Biochemist: What surface of the target does this antibody Fv cover? The target is the excisionase from Paraburkholderia saeva, and numbering runs sequentially along each chain.

Target: MSLNFRPVVWVTVEKAAELTGRSMDSFNHLVRDGRLVEGKHWKWSPDNRRHINLEAYDEWVETSSSKGSTRGRRPSMSAPTANE

Starting design: VH: EVQLQESGPSLVKPSQTLSLTCSVTGDSITYNYWSWIRKFPGNKLEYMGYIHVSGGASYHPSLKSRISITRDTSKNQYYLQLNSVTTEDTATYYCASDLNPVWGAGTTVTVSS VL: DIVLTQSPATLSVTPGDSVSLSCRASQSIINNLHWYQQKSHESPRLLIKYISTRASGIPSRFSGSGSGTDFTLSINSVETEDFGMYFCQQLSADSATFGGGTKLEIK

Structural biologist: It covers the target's helical stretch from D25 to D33, the following loop through E38, and strand residues including W42 and R49. The structures and the effects of edits all come from computational prediction, and none is measured.

Biochemist: The first candidate has D to N at VH position 98 and L to I at VL position 91. VH D98 forms a salt bridge with target R32, and VL L91 rests against that arginine. Should I prioritize it?

Structural biologist: No, predicted binding falls sharply, and no reliable pose emerges. Removing a charge and moving a side-chain branch could each disturb R32, but their effects cannot be separated.

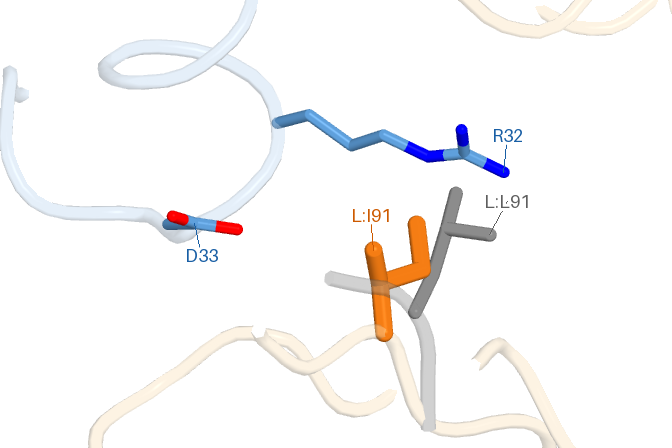
L to I at VL position 91 near target R32 and D33, with the old side chain gray, the new one orange and target residues blue. Dashes in these pictures mark polar contacts in a single prediction; a bond that most other predictions lack is treated as absent in the text.

Biochemist: Take N to R at VL position 31 with S to R at VL position 92. N31 touches target G34 and hydrogen-bonds to its backbone, while the backbone of S92 bonds to target R32. Would these compromise the hold?

Structural biologist: Unlikely; the predicted hold tightens, and this becomes the working design. Both hydrogen bonds persist, VL R31 also reaches target V37, and VH N100 gains a bond to target N48. The longer reach may help, though neither edit is tested alone.

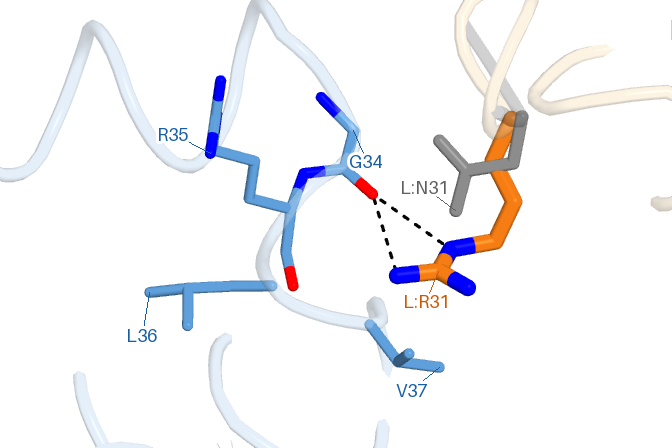
N to R at VL position 31, with target G34, R35, L36 and V37.

Biochemist: Next come Y to F at VH position 33 and S to T at VL position 95. Y33 lies against target N28, H29 and R32, hydrogen-bonding to H29 and the D25 backbone. S95 has no stable contact. Is this a better binder?

Structural biologist: No, it is predicted to be much poorer. VH F33 keeps the ring contacts but loses both hydrogen bonds, and VL T95 still makes no lasting contact. The missing hydroxyl is a plausible cause, although the threonine may contribute.

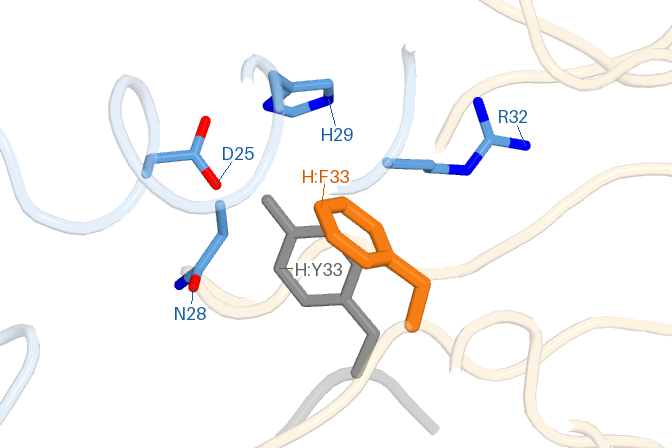
Y to F at VH position 33, with target D25, N28, H29 and R32.

Biochemist: Should I prioritize Y to D at VH position 33, replacing that same tyrosine beside target H29 and R32?

Structural biologist: Yes, predicted binding rises, and the edit joins the working design. VH D33 forms salt bridges with target R32 and R50, and VH Y50 gains a hydrogen bond to R32. A negative charge between two arginines apparently outweighs the lost ring contacts and hydrogen bonds.

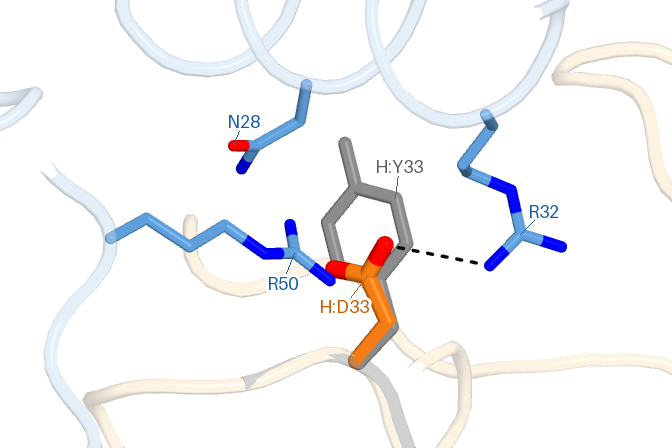
Y to D at VH position 33, with target N28, R32 and R50.

Biochemist: Consider Y to Q at VH position 31 with K to N at VL position 49. Y31 leans on target R49, and K49 forms a salt bridge with target E38. Would the hold suffer?

Structural biologist: Yes, it is predicted to weaken. VH Q31 still contacts R49, but the shorter, neutral VL N49 only grazes E38, and VH Y50 loses its bond to target R32. The broken salt bridge may matter, as may the missing ring.

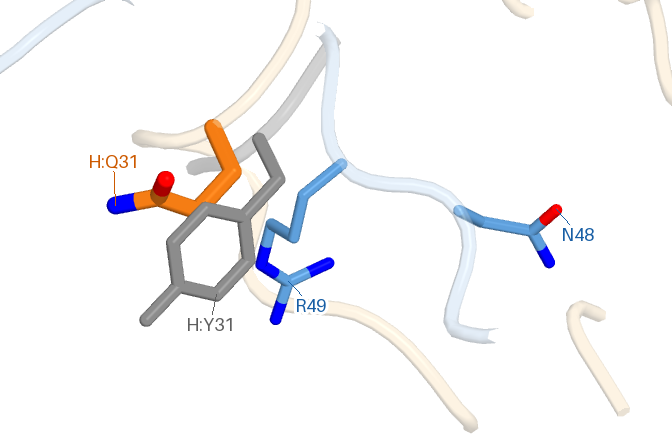
Y to Q at VH position 31, with target N48 and R49.

Biochemist: D to F at VH position 33 replaces the aspartate paired with target R32 and R50. Does that beat the working design?

Structural biologist: No, it is a poorer binder in the prediction. The ring touches target D25, N28, H29 and R32, but both salt bridges go, and VH Y50 switches its hydrogen bond from R32 to H29. Broader contact seems a poor substitute for charge pairing here.

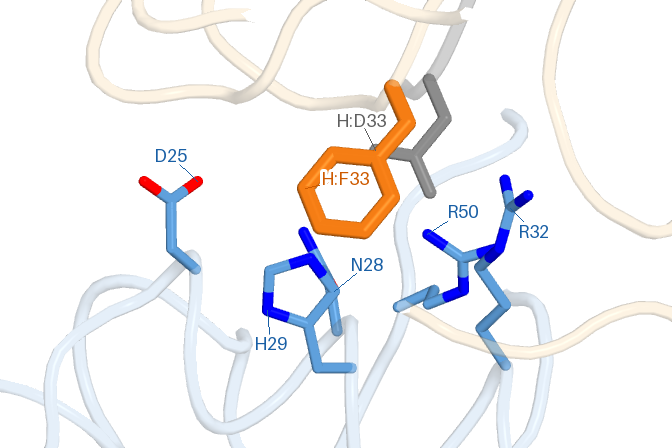
D to F at VH position 33, with target D25, N28, H29, R32 and R50.

Biochemist: Is L to M at VL position 91, where leucine rests against target R32, worth prioritizing?

Structural biologist: Not particularly; predicted binding is about unchanged, so leucine stays. Methionine makes the same contact, probably because it is similarly nonpolar, close in size and flexible enough to fit.

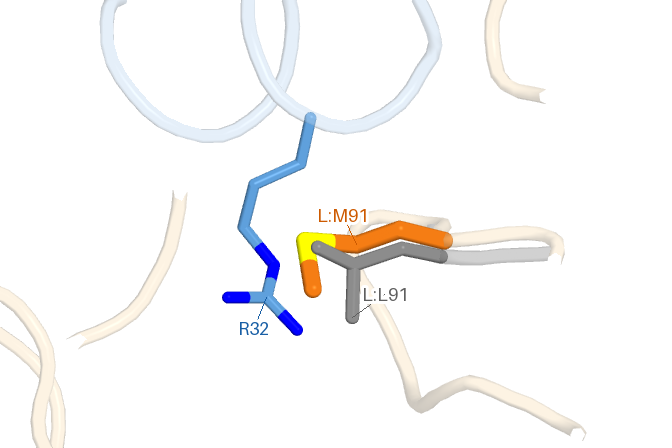
L to M at VL position 91, with target R32.

Biochemist: VH Y50 lies against target R32 and hydrogen-bonds to it. Would Y to F at position 50 compromise the hold?

Structural biologist: Yes, the modelled hold loosens. The ring stays against R32 but loses the hydrogen bond, and a new bond from the VL S95 backbone to R32 does not make up for it. The hydroxyl probably helps position the arginine.

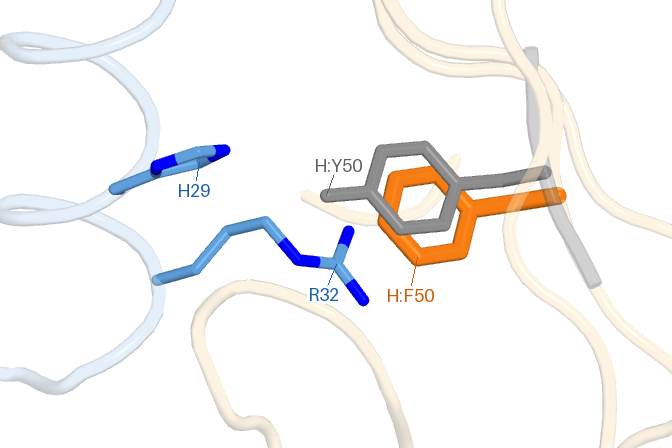
Y to F at VH position 50, with target H29 and R32.

Biochemist: VL A93 touches target H29 and bonds through its backbone to target D33. Does A to S at position 93 give a better binder?

Structural biologist: No, the two are predicted to be on par, and alanine stays. Serine keeps those contacts and adds a hydrogen bond to D33. That bond may only repay the cost of taking the polar groups away from water.

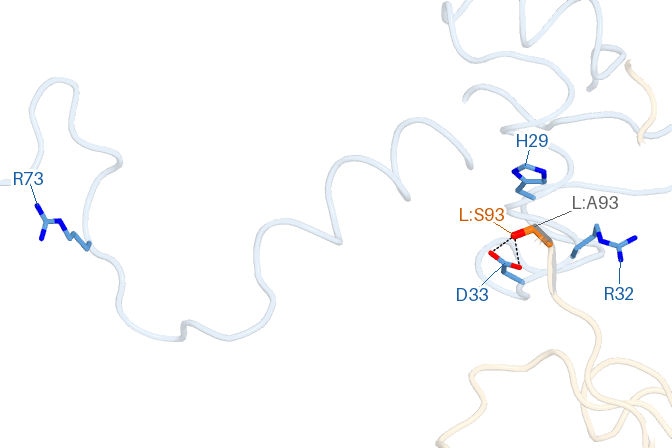
A to S at VL position 93, with target H29, R32, D33 and R73.

Biochemist: Should I prioritize S to L at VH position 54, where serine hydrogen-bonds to target D25?

Structural biologist: No, computed binding falls. Leucine touches target M24 and D25 but cannot supply the side-chain hydrogen bond. An acidic group probably prefers a hydroxyl to a hydrocarbon neighbor.

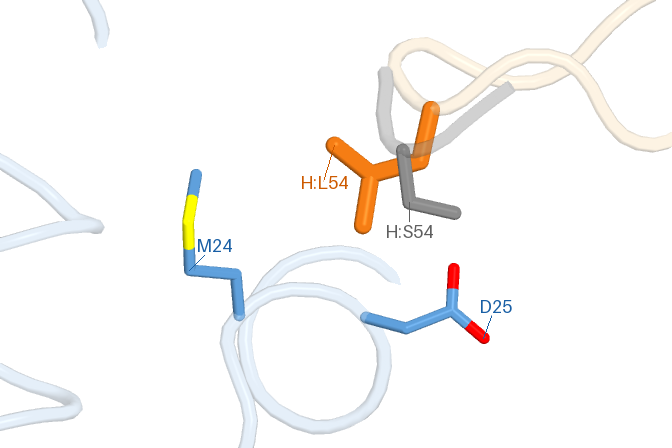
S to L at VH position 54, with target M24 and D25.

Biochemist: Would L to F at VL position 91, replacing the leucine against target R32, compromise the hold?

Structural biologist: Yes, severely, according to the prediction. Phenylalanine still touches R32, but the binder shifts, and R32 loses its salt bridge with VH D33 and its hydrogen bond with VH Y50. The rigid ring seems too bulky for a space that accepts methionine.

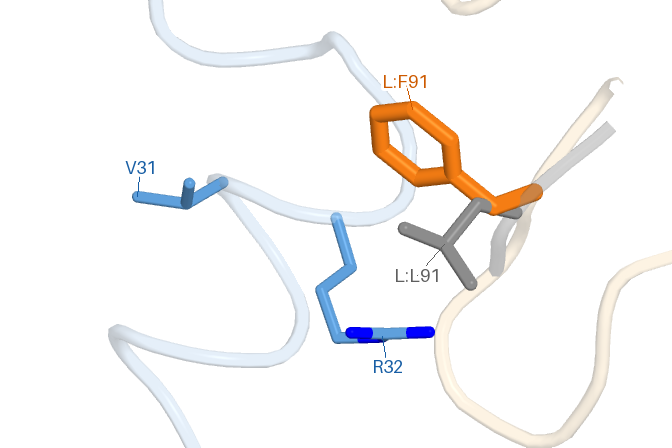
L to F at VL position 91, with target V31 and R32.

Biochemist: What about Y to F at VH position 31, where tyrosine leans on target R49? Is that the better binder?

Structural biologist: No, they come out level in the prediction, so tyrosine stays. Phenylalanine lies against R49 too, suggesting that this hydroxyl contributes little.

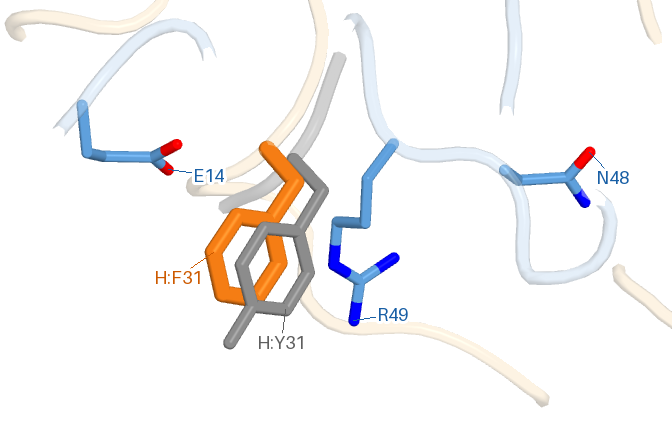
Y to F at VH position 31, with target E14, N48 and R49.

Biochemist: This candidate combines D to G at VH position 33 with S to D at VH position 58. D33 bridges target R32 and R50, while S58 has no stable contact. Should I prioritize it?

Structural biologist: No, predicted binding drops steeply. The pose moves, and neither new residue keeps a contact with the target. Losing the salt bridges is a likely cause, though glycine's flexibility or the charge at position 58 could add to it.

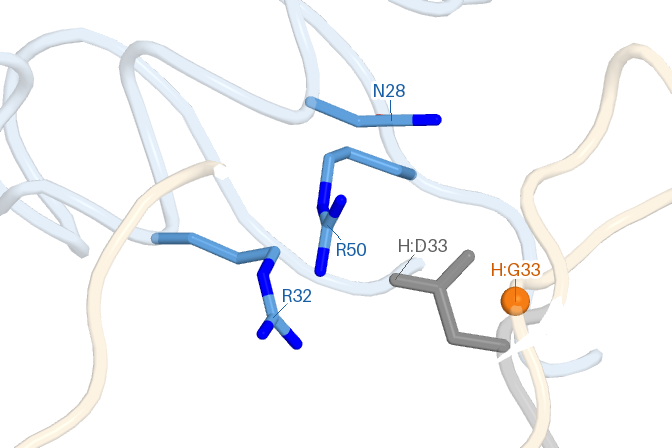
D to G at VH position 33, with target N28, R32 and R50.

Biochemist: In the working design, VL R92 only brushes target R32 and D33. Would R to T at position 92 compromise the hold?

Structural biologist: Unlikely; the hold is expected to tighten, and this becomes the working design. The T92 backbone hydrogen-bonds to R32, VH D98 closes against R32, and VH L99 gains contact with target V31 and W44. Serine and arginine have both made that backbone bond, so threonine's advantage may lie in letting its neighbors settle, perhaps by removing positive charge near R32.

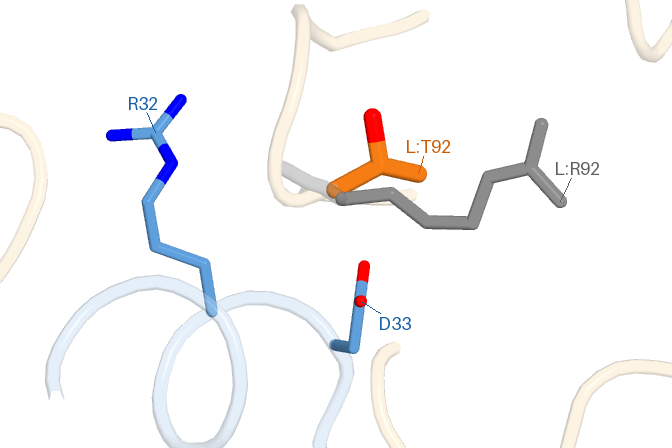
R to T at VL position 92, with target R32 and D33.

Biochemist: Now take S to Y at VH position 54 with L to R at VH position 99. S54 hydrogen-bonds to target D25, and L99 nestles against target V31, W44 and R50. Is this a better binder?

Structural biologist: No, it is predicted to be far poorer, with no dependable pose. Tyrosine may crowd D25, and arginine brings positive charge to a partly nonpolar patch beside R50. Either could be responsible.

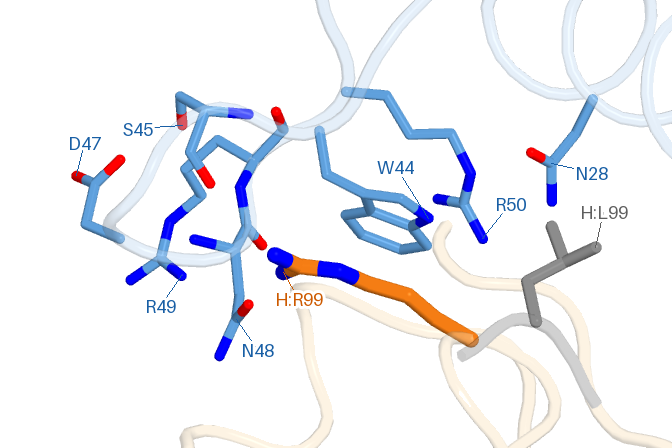
L to R at VH position 99, with target residues including W44, D47 and R50.

Biochemist: Should I prioritize I to L at VL position 30 with L to S at VL position 91? I30 skims target G34 and R35, and L91 rests against target R32.

Structural biologist: No, predicted binding falls a long way, and the pose is too uncertain to assign contacts. Serine might leave a gap beside R32 that leucine or methionine fills, but the edit at position 30 cannot be excluded.

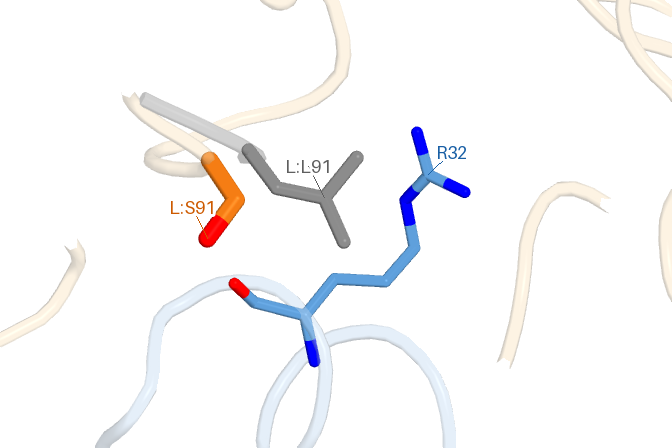
L to S at VL position 91, with target R32.

Biochemist: Would Y to W at VH position 50 compromise the hold? The tyrosine both touches target R32 and hydrogen-bonds to it.

Structural biologist: Yes, the predicted loss is large. Tryptophan touches R32 without the hydrogen bond, the salt bridge from VH D33 to R32 breaks, and VH L99 loses contact with target W44. Like phenylalanine it lacks the hydroxyl, and its extra bulk probably disturbs the arginine's other partners.

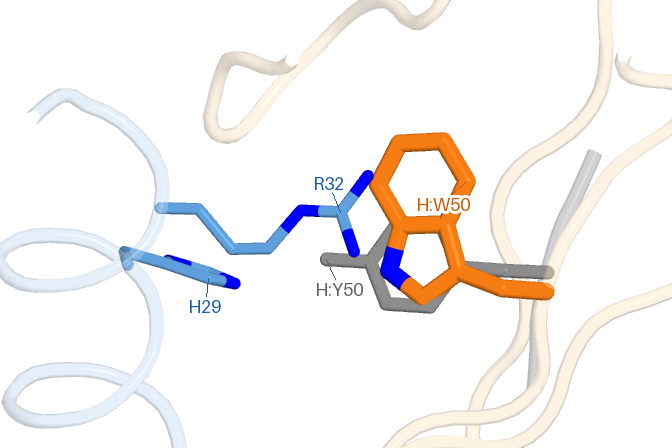
Y to W at VH position 50, with target H29 and R32.

Biochemist: Which design is best overall?

Structural biologist: The one carrying Y to D at VH position 33, N to R at VL position 31 and, by way of arginine, S to T at VL position 92. It is predicted to bind far better than the start, with a confidently modelled interface.

Final design: VH: EVQLQESGPSLVKPSQTLSLTCSVTGDSITYNDWSWIRKFPGNKLEYMGYIHVSGGASYHPSLKSRISITRDTSKNQYYLQLNSVTTEDTATYYCASDLNPVWGAGTTVTVSS VL: DIVLTQSPATLSVTPGDSVSLSCRASQSIIRNLHWYQQKSHESPRLLIKYISTRASGIPSRFSGSGSGTDFTLSINSVETEDFGMYFCQQLTADSATFGGGTKLEIK

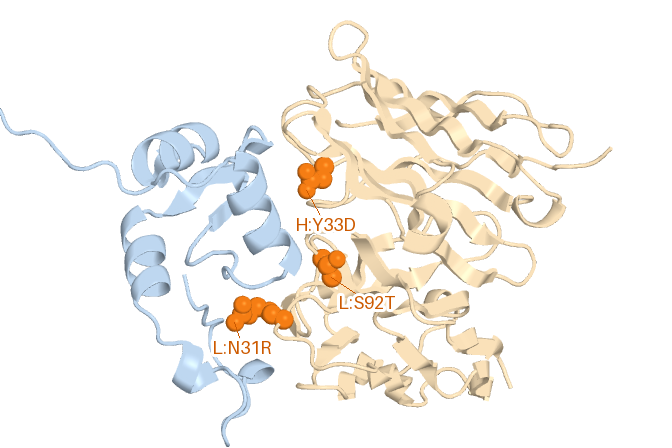
The final complex, with the target pale blue, the binder pale orange and side chains that differ from the start as orange spheres.

Biochemist: So what does this target want from a binder?

Structural biologist: The predictions favor a close, partly acidic pocket around target R32. VH D33 and D98 supply negative charge, VH Y47 and Y50 offer hydroxyls, and VL position 91 provides leucine or methionine. Compact threonine suits VL position 92, whose backbone also bonds to R32.

Around that center, the favored design sets VH S54 against target D25, VH L99 against target V31 and W44, and VH D27 and a ring at VH position 31 against target R49. VL R31 reaches target G34 and V37, and VL K49 pairs with target E38. Of these outer choices, only serine's advantage over leucine and the equivalence of the two rings rest on single edits.

The predictions argue against phenylalanine at VH position 33 or VL position 91, phenylalanine or tryptophan at VH position 50, and leucine at VH position 54. Above all, they discourage trading the polar bonds to R32 for extra bulk.